User: This antibody Fv is designed against a YCII-related domain-containing protein from Actinomycetes, possibly just one domain of it.

Target: MDDGAAHEPEEWVVLLHTPGPGVDGPIFGDPRFAHHRAFLQSMAERGWLVAAGPFGDAGAEGMTVLRVRGPGAAAEAKRLAEADQSVTQGLLTVRVRPWRVVSQAEPATS

Starting design: VH: EVQLVESGGGLVQPGGSLRLSCAASGYTFTHWYIHWVRQAPGKGLEWVGYNFAKLSTSNYNEKFKGRFTISSDKSKNTAYLQMNSLRAEDTAVYYCSRTHYGPALAYWGQGTLVTVSS VL: DIQMTQSPSSLSASVGDRVTITCRASQALLFGVAWYQQKPGKAPKLLIYSTSNLHTGVPSRFSGSGSGTDFTLTISSLQPEDFATYYCQEENSDEPTFGQGTKVEIK

The predicted pose of the binder on its target:
């Protein structure tokens, strides 16, 4: 029996978050942000989370990069991102974008 | 400038009730969580619950549900901890605290002592 | 629920020693930990948030590191004023869980 590694193709999904309409206080101090932390934790538990965080410039905008594998995983990631209660309760908006990675560097070795 | 001042502690008999207050100043009261944390004599820190005044939401450590109620009054910039059916093991210093960097508790009051004994 | 276990429960060290305190979480923490210092009769004081960021006014001899389930607080050169109890807190949930504390005694 050939022990060939059969791999589902990886798909990359970028989530872009902005504050919801009418949000006028600190995002990270709002208790609805706990829902966003729970969402990110669930992405990590699935093995999908690559990186997440706010942009370093002005505004409370942020980005999450997911790398998913398997049939329907990108659609499921979109569904879960849109169902994040921080989004459905209006703290954040989300734009979900598939991302075609054409260049990726290897991590440095030490 | 951020100040939190607890009050309302004291001596109470088992089965009694007590309401603690946390008077907040120096910031926009409705934009931040207020947490209640207690510390029994010689023991560690134990989270009791929080209130978020903007949305009138509260959450509790399951240990205290049914006995403790957390609320706030936006007009007075004050959070409250109502404690009912008090037991000897509820004896502690009670702190209110406010977040800043996310869940980390950056601002603390000096605490108010609750003693439950007959 | 997330459980936080600190070690050691207590330690004694001399001025100038490098001191490390560890905190282990019952599950991986995506958002890290905060560290607090508490002196007798005082409220806790935030030292470090988000694993490695110093709170305003905290001396640079304090540092934090770690990821996953294992986190450390390091005091690079212990000073007499560092006699205190230290607590970690997970930052993953809106229901903060504290470690049980580590008492640091100066010889």
């Amino acid at each position: 029996m050939d022990d060939g590694a059969a791999h589902e193709p990886e798909e990359w999904v970028v989530l872009l978050h902005t504050p919801g309409p009418g949000v006028d206080g600190p995002i990270f101090g709002d208790p609805r942000f706990a829902h966003h932390r729970a969402f990110l934790q669930s992405m990590a538990e699935r093995g999908w989370l690559v990186a997440a965080g706010p942009f370093g410039d002005a505004g409370a905008e942020g980005m999450t990069v997911l790398r998913v594998r398997g049939p329907g995983a990108a659609a499921e990631a979109k569904r879960l991102a849109e169902a994040d209660q921080s989004v459905t309760q209006g703290l954040l908006t989300v734009r979900v974008r598939p991302w075609r990675v054409v260049s990726q560097a290897e991590p440095a070795t030490s | 400038e951020v100040q939190l001042v607890e009050s309302g502690g004291g001596l109470v008999q088992p089965g009694g009730s007590l309401r603690l207050s946390c008077a907040a100043s120096g910031y926009t009261f409705t934009h931040w969580y207020i947490h209640w944390v207690r510390q029994a004599p010689g023991k560690g820190l134990e989270w009791v619950g929080y209130n978020f005044a903007k949305l009138s939401t509260s959450n509790y450590n399951e240990k205290f549900k049914g006995r403790f109620t957390i609320s706030s009054d936006k007009s007075k910039n004050t959070a409250y901890l109502q404690m009912n059916s008090l037991r000897a093991e509820d004896t502690a210093v009670y702190y209110c605290s406010r977040t800043h960097y996310g869940p980390a508790l950056a601002y603390w009051g000096q605490g108010t002592l609750v003693t439950v004994s007959s | 629920d997330i459980q936080m276990t600190q070690s050691p429960s207590s330690l004694s060290a001399s001025v100038g020693d490098r001191v490390t305190i560890t905190c282990r979480a019952s599950q991986a923490l995506l958002f890290g930990v905060a560290w607090y210092q508490q002196k007798p009769g005082k409220a806790p004081k935030l030292l470090i948030y988000s694993t490695s960021n110093l709170h305003t006014g905290v001396p640079s001899r304090f540092s934090g590191s770690g990821s996953g389930t294992d986190f450390t607080l390091t005091i690079s050169s212990l000073q007499p004023e560092d006699f205190a109890t230290y607590y970690c807190q997970e930052e993953n949930s809106d229901e903060p869980t504290f470690g049980q504390g580590t008492k640091v005694e100066i010889k």

How does it sit?

Reply: Every structure and binding effect described here is computed rather than measured. H: and L: mark heavy- and light-chain residues, numbered sequentially along each chain; target residues have no prefix.

The heavy chain covers the target from D24 to R32, where loop and helix alternate. H:H31 rests on G25 and P26, and H:W32 on P26 and G29. H:Y33 covers G29, D30 and P31, hydrogen-bonding to the P31 backbone, while H:F52 meets D30 and P31. H:K54 forms a salt bridge with D24, and H:L55 lies against R32.

Further along, H:P103 leans on helical R37. From the light chain, L:D94 touches A34, L:F31 lies against R37 and L40, L:L30 meets L40, Q41 and L49, and L:N92 hydrogen-bonds to Q41.

User: What does L:D94→H do in CDR-L3?

Reply: It is predicted to destabilize the complex greatly. The aspartate sits against A34, but with histidine the antibody has no reliable placement. A bulkier ring may fit poorly there, or the negative charge may matter with R37 nearby.

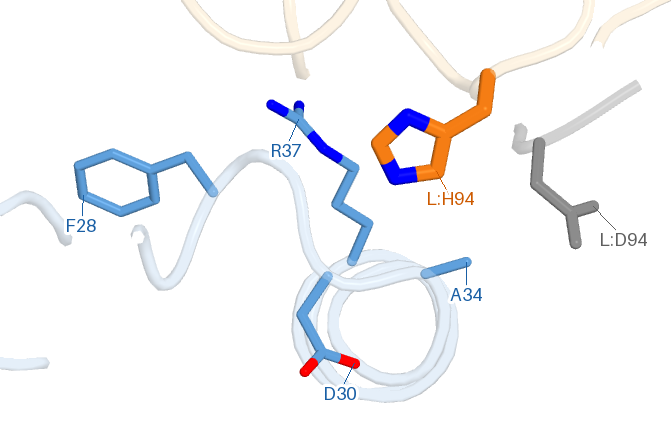
L:D94→H is shown near F28, D30, A34 and R37, with the old side chain gray, the new one orange and target residues blue. Throughout, dashed lines are the polar contacts of just the one model drawn; the text counts only contacts that most of the models share.

User: And L:L30→I, in CDR-L1?

Reply: Affinity is expected to stay about the same. Isoleucine keeps L40 and Q41 and trades L49 for A44. Elsewhere, H:L55 picks up P31 and H:Y33 loses D30. This largely nonpolar patch seems to accept either of these similarly sized hydrocarbons. Leucine stays.

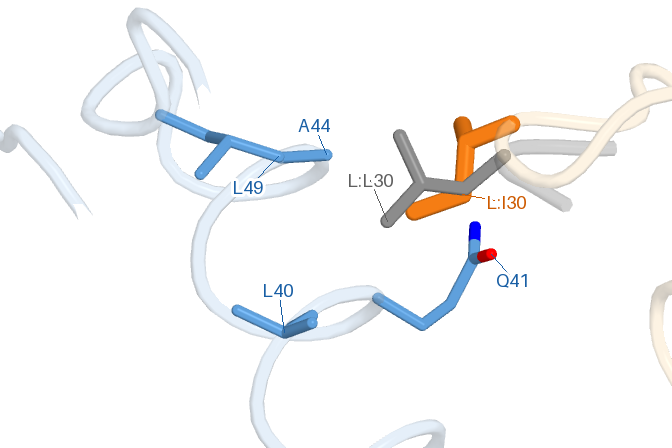
L:L30→I is shown with L40, Q41, A44 and L49.

User: What about its neighbor, L:F31→E?

Reply: This change is expected to reduce affinity sharply. Phenylalanine lies against R37 and L40, whereas the glutamate variant finds no dependable pose. Pairing an acid with arginine might look attractive, but the ring probably supplies a broad nonpolar surface that glutamate cannot replace.

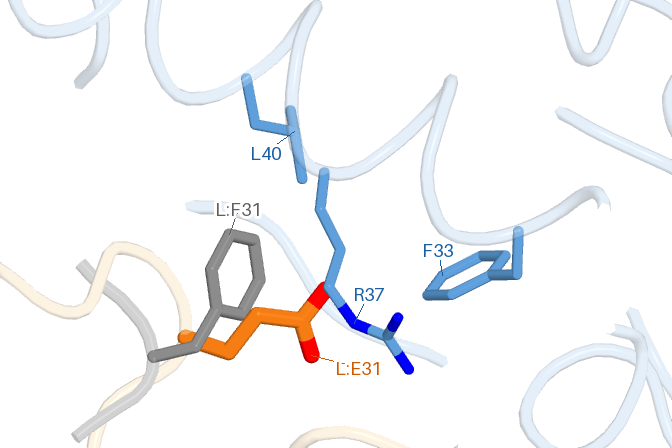
L:F31→E is shown with F33, R37 and L40.

User: How does L:E95→T in CDR-L3 fare?

Reply: It is predicted to stabilize the complex, making this the best design so far. Neither residue touches the target consistently, so direct contacts do not explain the gain. Removing a charge or adding a branched side chain may influence the loop's shape. L:T95 is carried forward.

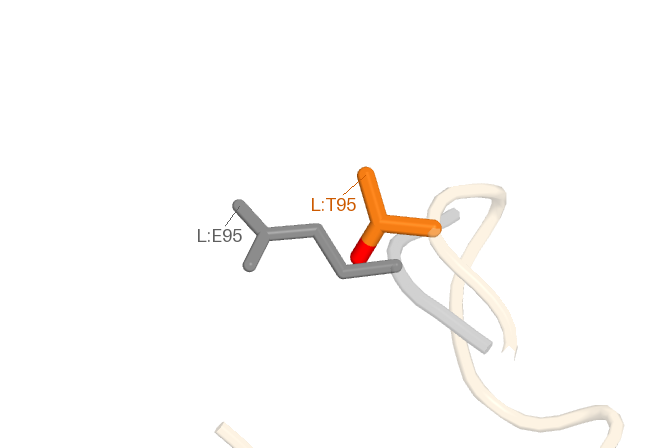
L:E95→T is shown with no target residue close enough to draw.

User: Suppose H:H31→N, L:F31→T and L:E91→I are added together.

Reply: A large reduction in affinity is expected. Beforehand, H:H31 rests on G25 and P26, L:F31 meets R37 and L40, and L:E91 only grazes R37. Afterward, the binding position is uncertain. Losing a ring from each chain could be costly, though no single change can be blamed.

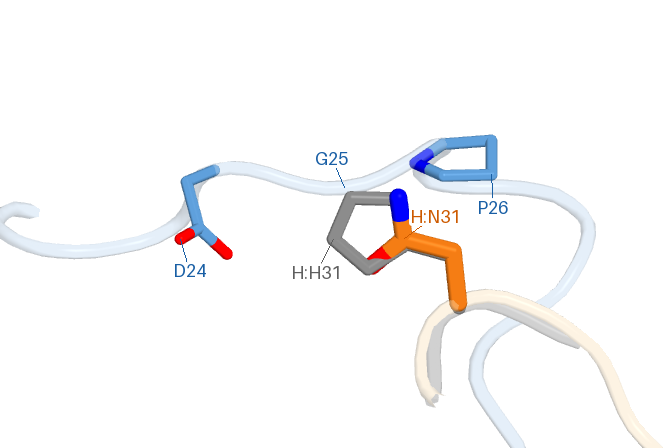
H:H31→N is shown near D24, G25 and P26, with the variant laid onto the earlier design's pose.

User: What happens with H:L55→E in CDR-H2?

Reply: The complex is predicted to be strongly destabilized. Leucine lies along R32, and glutamate leaves the model without a credible arrangement. Arginine has a hydrocarbon stem as well as a charged tip, and leucine may be using that stem. An acid could also be repelled by nearby D30.

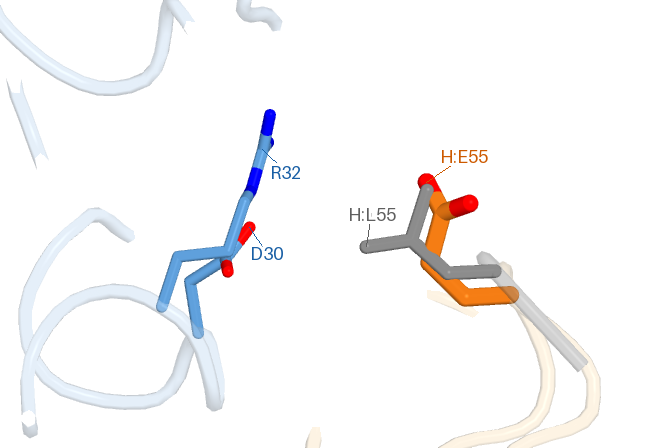
H:L55→E is shown with D30 and R32.

User: And the combination of H:F52→I, L:F31→W and L:N92→T?

Reply: Together they are expected to reduce affinity severely. In the best design so far, H:F52 covers D30 and P31, and L:F31 covers R37 and L40. L:N92 hydrogen-bonds to Q41 and, through its backbone, to R37. The variant cannot be placed with confidence. Altered ring contacts or the missing amide could each contribute.

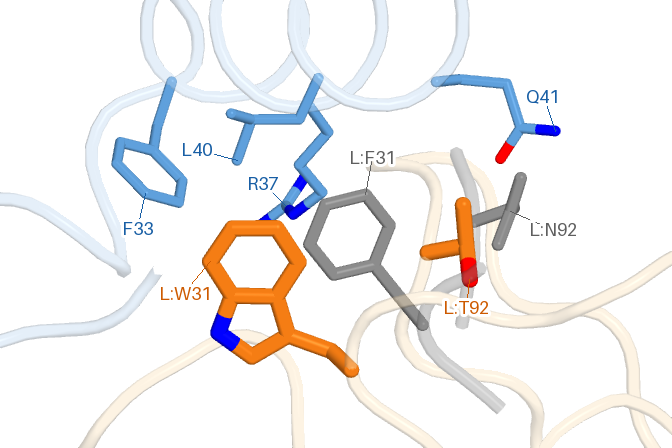
L:F31→W and L:N92→T are shown with F33, R37, L40 and Q41.

User: What does L:L30→P do?

Reply: It is predicted to destabilize the complex markedly. Leucine now contacts L40, Q41, A44 and L49, and its backbone hydrogen-bonds to Q41. With proline, no trustworthy pose emerges. Proline has less reach, constrains the loop and lacks a backbone NH, which may explain why it differs so much from isoleucine.

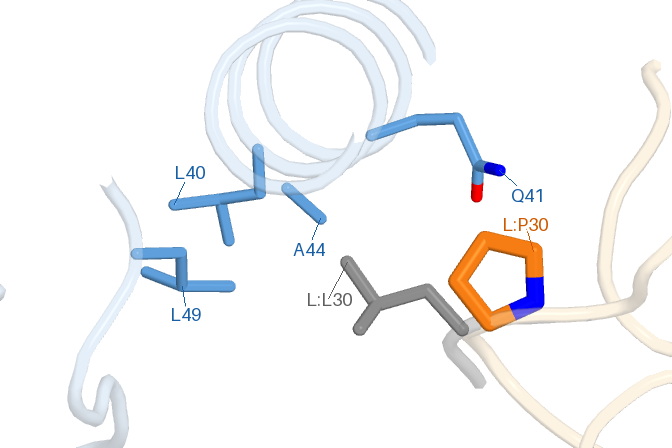
L:L30→P is shown near L40, Q41, A44 and L49, with the variant laid onto the earlier design's pose.

User: How about L:A28→G, in the same loop?

Reply: Essentially no change in affinity is expected. Both residues hydrogen-bond to Q41 through the backbone, so the methyl group appears dispensable. The best design so far keeps alanine.

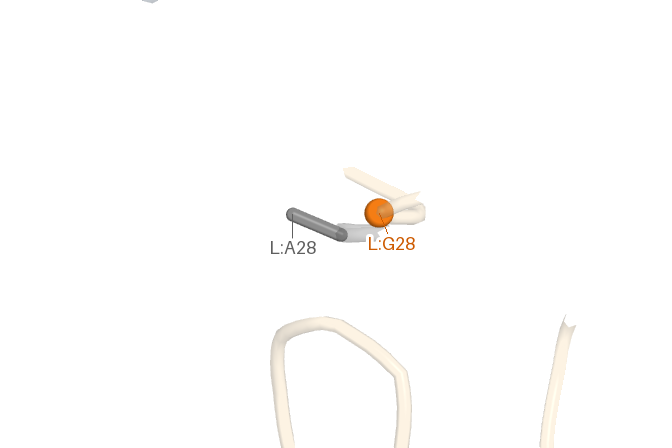
L:A28→G is shown with no target residue near enough to draw.

User: What comes of H:P103→R with L:L30→Y and L:S93→Y?

Reply: The prediction is a heavily destabilized complex. Originally H:P103 leans on R37, L:S93 brushes it, and L:L30 fills the patch around L40. The variant has no well-defined position on the target. All these replacements are larger, and one puts positive charge near R37, so crowding and repulsion are both plausible.

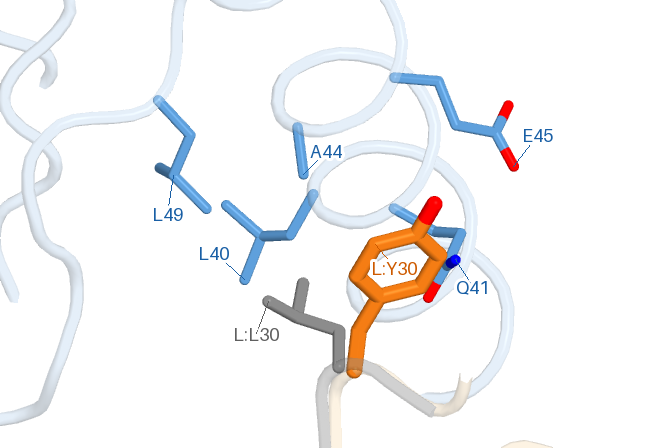
L:L30→Y is shown near L40, Q41, A44, E45 and L49, with the variant laid onto the earlier design's pose.

User: And H:G102→D, L:L30→D and L:F31→W?

Reply: Affinity is expected to be greatly reduced. H:G102 in CDR-H3 only skims F28, while L:L30 and L:F31 share L40. Once they change, the docking is unreliable. Aspartate seems ill suited to leucine's nonpolar surroundings, but its effect cannot be separated from the others.

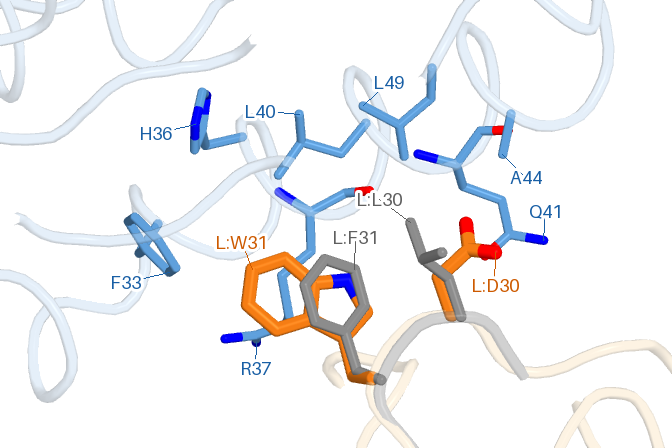
L:F31→W and L:L30→D are shown near F33, H36, R37, L40, Q41, A44 and L49, with the variant laid onto the earlier design's pose.

User: What if H:K54→R, H:L55→F and L:F31→Y are combined?

Reply: This variant is predicted to destabilize the complex substantially. The original residues provide the D24 salt bridge and contacts with R32, R37 and L40; their replacements yield no convincing pose. Each change preserves some chemistry but adds bulk, suggesting that fit matters somewhere among these positions.

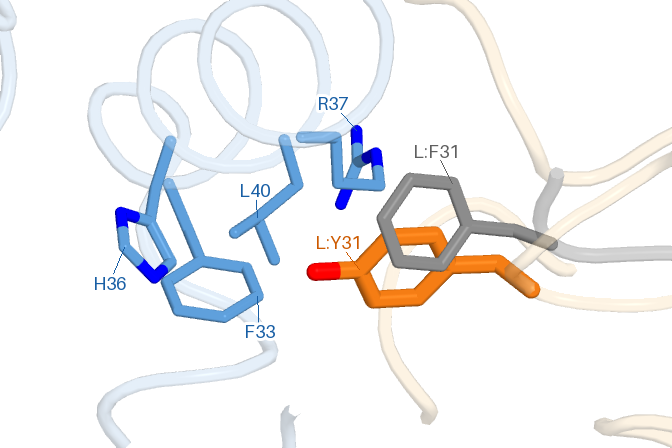
L:F31→Y is shown with F33, H36, R37 and L40.

User: What about H:K54→G alone?

Reply: It is expected to enhance affinity, and it joins L:T95 in the best design so far. The salt bridge with D24 disappears, and glycine makes no lasting target contact, so the contacts do not account for the gain. Exposed salt bridges often contribute little, and glycine may let CDR-H2 adopt a more favorable turn.

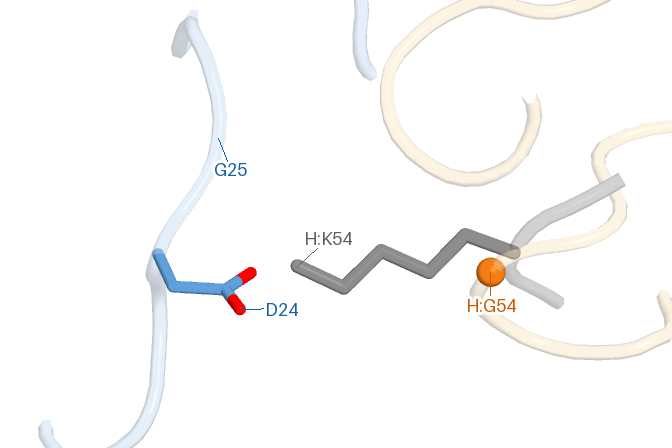
H:K54→G is shown with D24 and G25.

User: How do H:F52→Y, L:L30→Y and L:E91→K do together?

Reply: They are predicted to destabilize the complex severely. H:F52 starts against D30 and P31, L:L30 against the L40 patch, and L:E91 just within reach of R37. The variant's placement is unresolved. Tyrosine may crowd the patch, or lysine may repel R37, but neither change is tested alone.

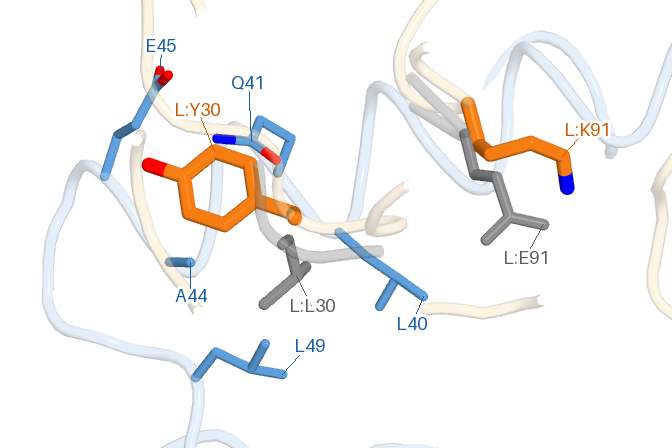
L:L30→Y and L:E91→K are shown with L40, Q41, A44, E45 and L49, with the variant laid onto the earlier design's pose.

User: And H:H31→S, in CDR-H1?

Reply: A steep reduction in affinity is expected. Histidine lies over G25 and P26, and with serine no reliable pose remains. A flat ring probably covers this glycine-proline surface better than a small polar group, which also fits the earlier variant containing asparagine here.

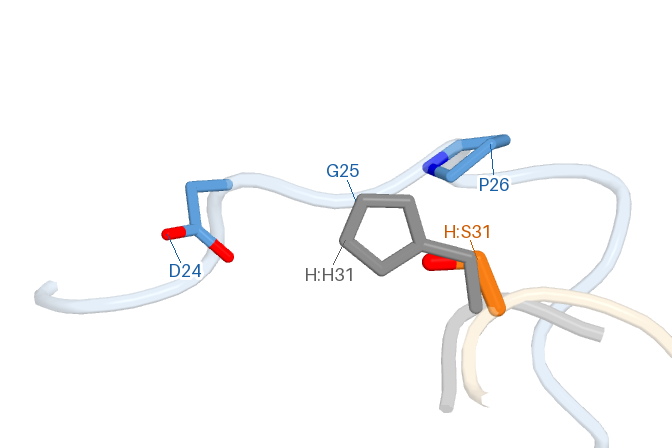
H:H31→S is shown with D24, G25 and P26.

User: What is the effect of H:Y33→Q, H:F52→Y and H:H100→E?

Reply: The combination is predicted to stabilize the complex, and all of it is kept. Where H:Y33 covers G29, D30 and P31, glutamine keeps P31 and hydrogen-bonds to the G29 backbone. H:Y52 retains phenylalanine's contacts with D30 and P31 and adds G29. Position H:100 has no steady target contact before or after. Meanwhile, the backbones of L:E91, L:N92 and L:S93 gain hydrogen bonds to R37, the L:N92 bond having also appeared in an earlier design.

The slimmer glutamine may make room for the neighboring tyrosine, though no change can take individual credit. H:F52→Y also appears in a poorly faring variant, so its companions evidently matter.

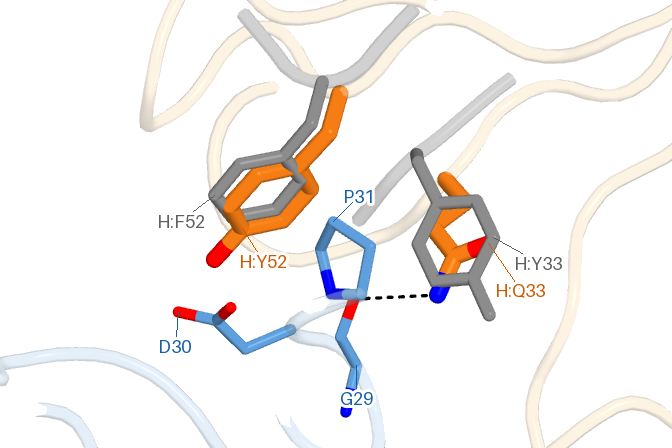
H:Y33→Q and H:F52→Y are shown with G29, D30 and P31.

User: Which design is best overall?

Reply: The one carrying L:E95→T, H:K54→G, H:Y33→Q, H:F52→Y and H:H100→E. Its interface is confidently modelled, and it is expected to enhance affinity greatly over the start.

Final design: VH: EVQLVESGGGLVQPGGSLRLSCAASGYTFTHWQIHWVRQAPGKGLEWVGYNYAGLSTSNYNEKFKGRFTISSDKSKNTAYLQMNSLRAEDTAVYYCSRTEYGPALAYWGQGTLVTVSS VL: DIQMTQSPSSLSASVGDRVTITCRASQALLFGVAWYQQKPGKAPKLLIYSTSNLHTGVPSRFSGSGSGTDFTLTISSLQPEDFATYYCQEENSDTPTFGQGTKVEIK

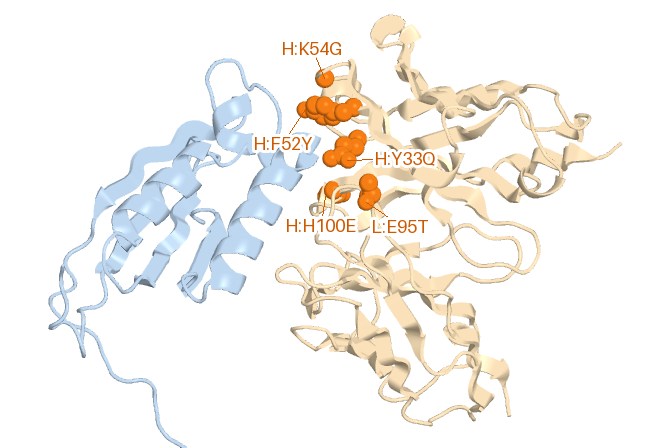
The whole final complex is shown with the target pale blue, the binder pale orange and side chains that differ from the start as orange spheres.

User: So what does this target want from a binder?

Reply: The predictions favor rings over G25 through P31, supplied by H:H31, H:W32 and H:Y52, with H:Y50 also meeting P31 and H:Q33 bonding to the G29 backbone. At R32 they favor the nonpolar H:L55.

Along the helix, they favor L:D94 at A34, phenylalanine at L:31 against R37 and L40, and leucine or isoleucine at L:30. R37 also meets H:P103 and the CDR-L3 backbone, while Q41 bonds with L:N92 and the CDR-L1 backbone. Glycine at H:54 and threonine at L:95 are favored without steady target contact, and the D24 salt bridge appears unnecessary.

The clearest things to avoid are glutamate at L:31 or H:55, proline at L:30, serine at H:31 and histidine at L:94. Larger rings at L:30 and L:31 also look unfavorable, although that evidence comes only from combined changes.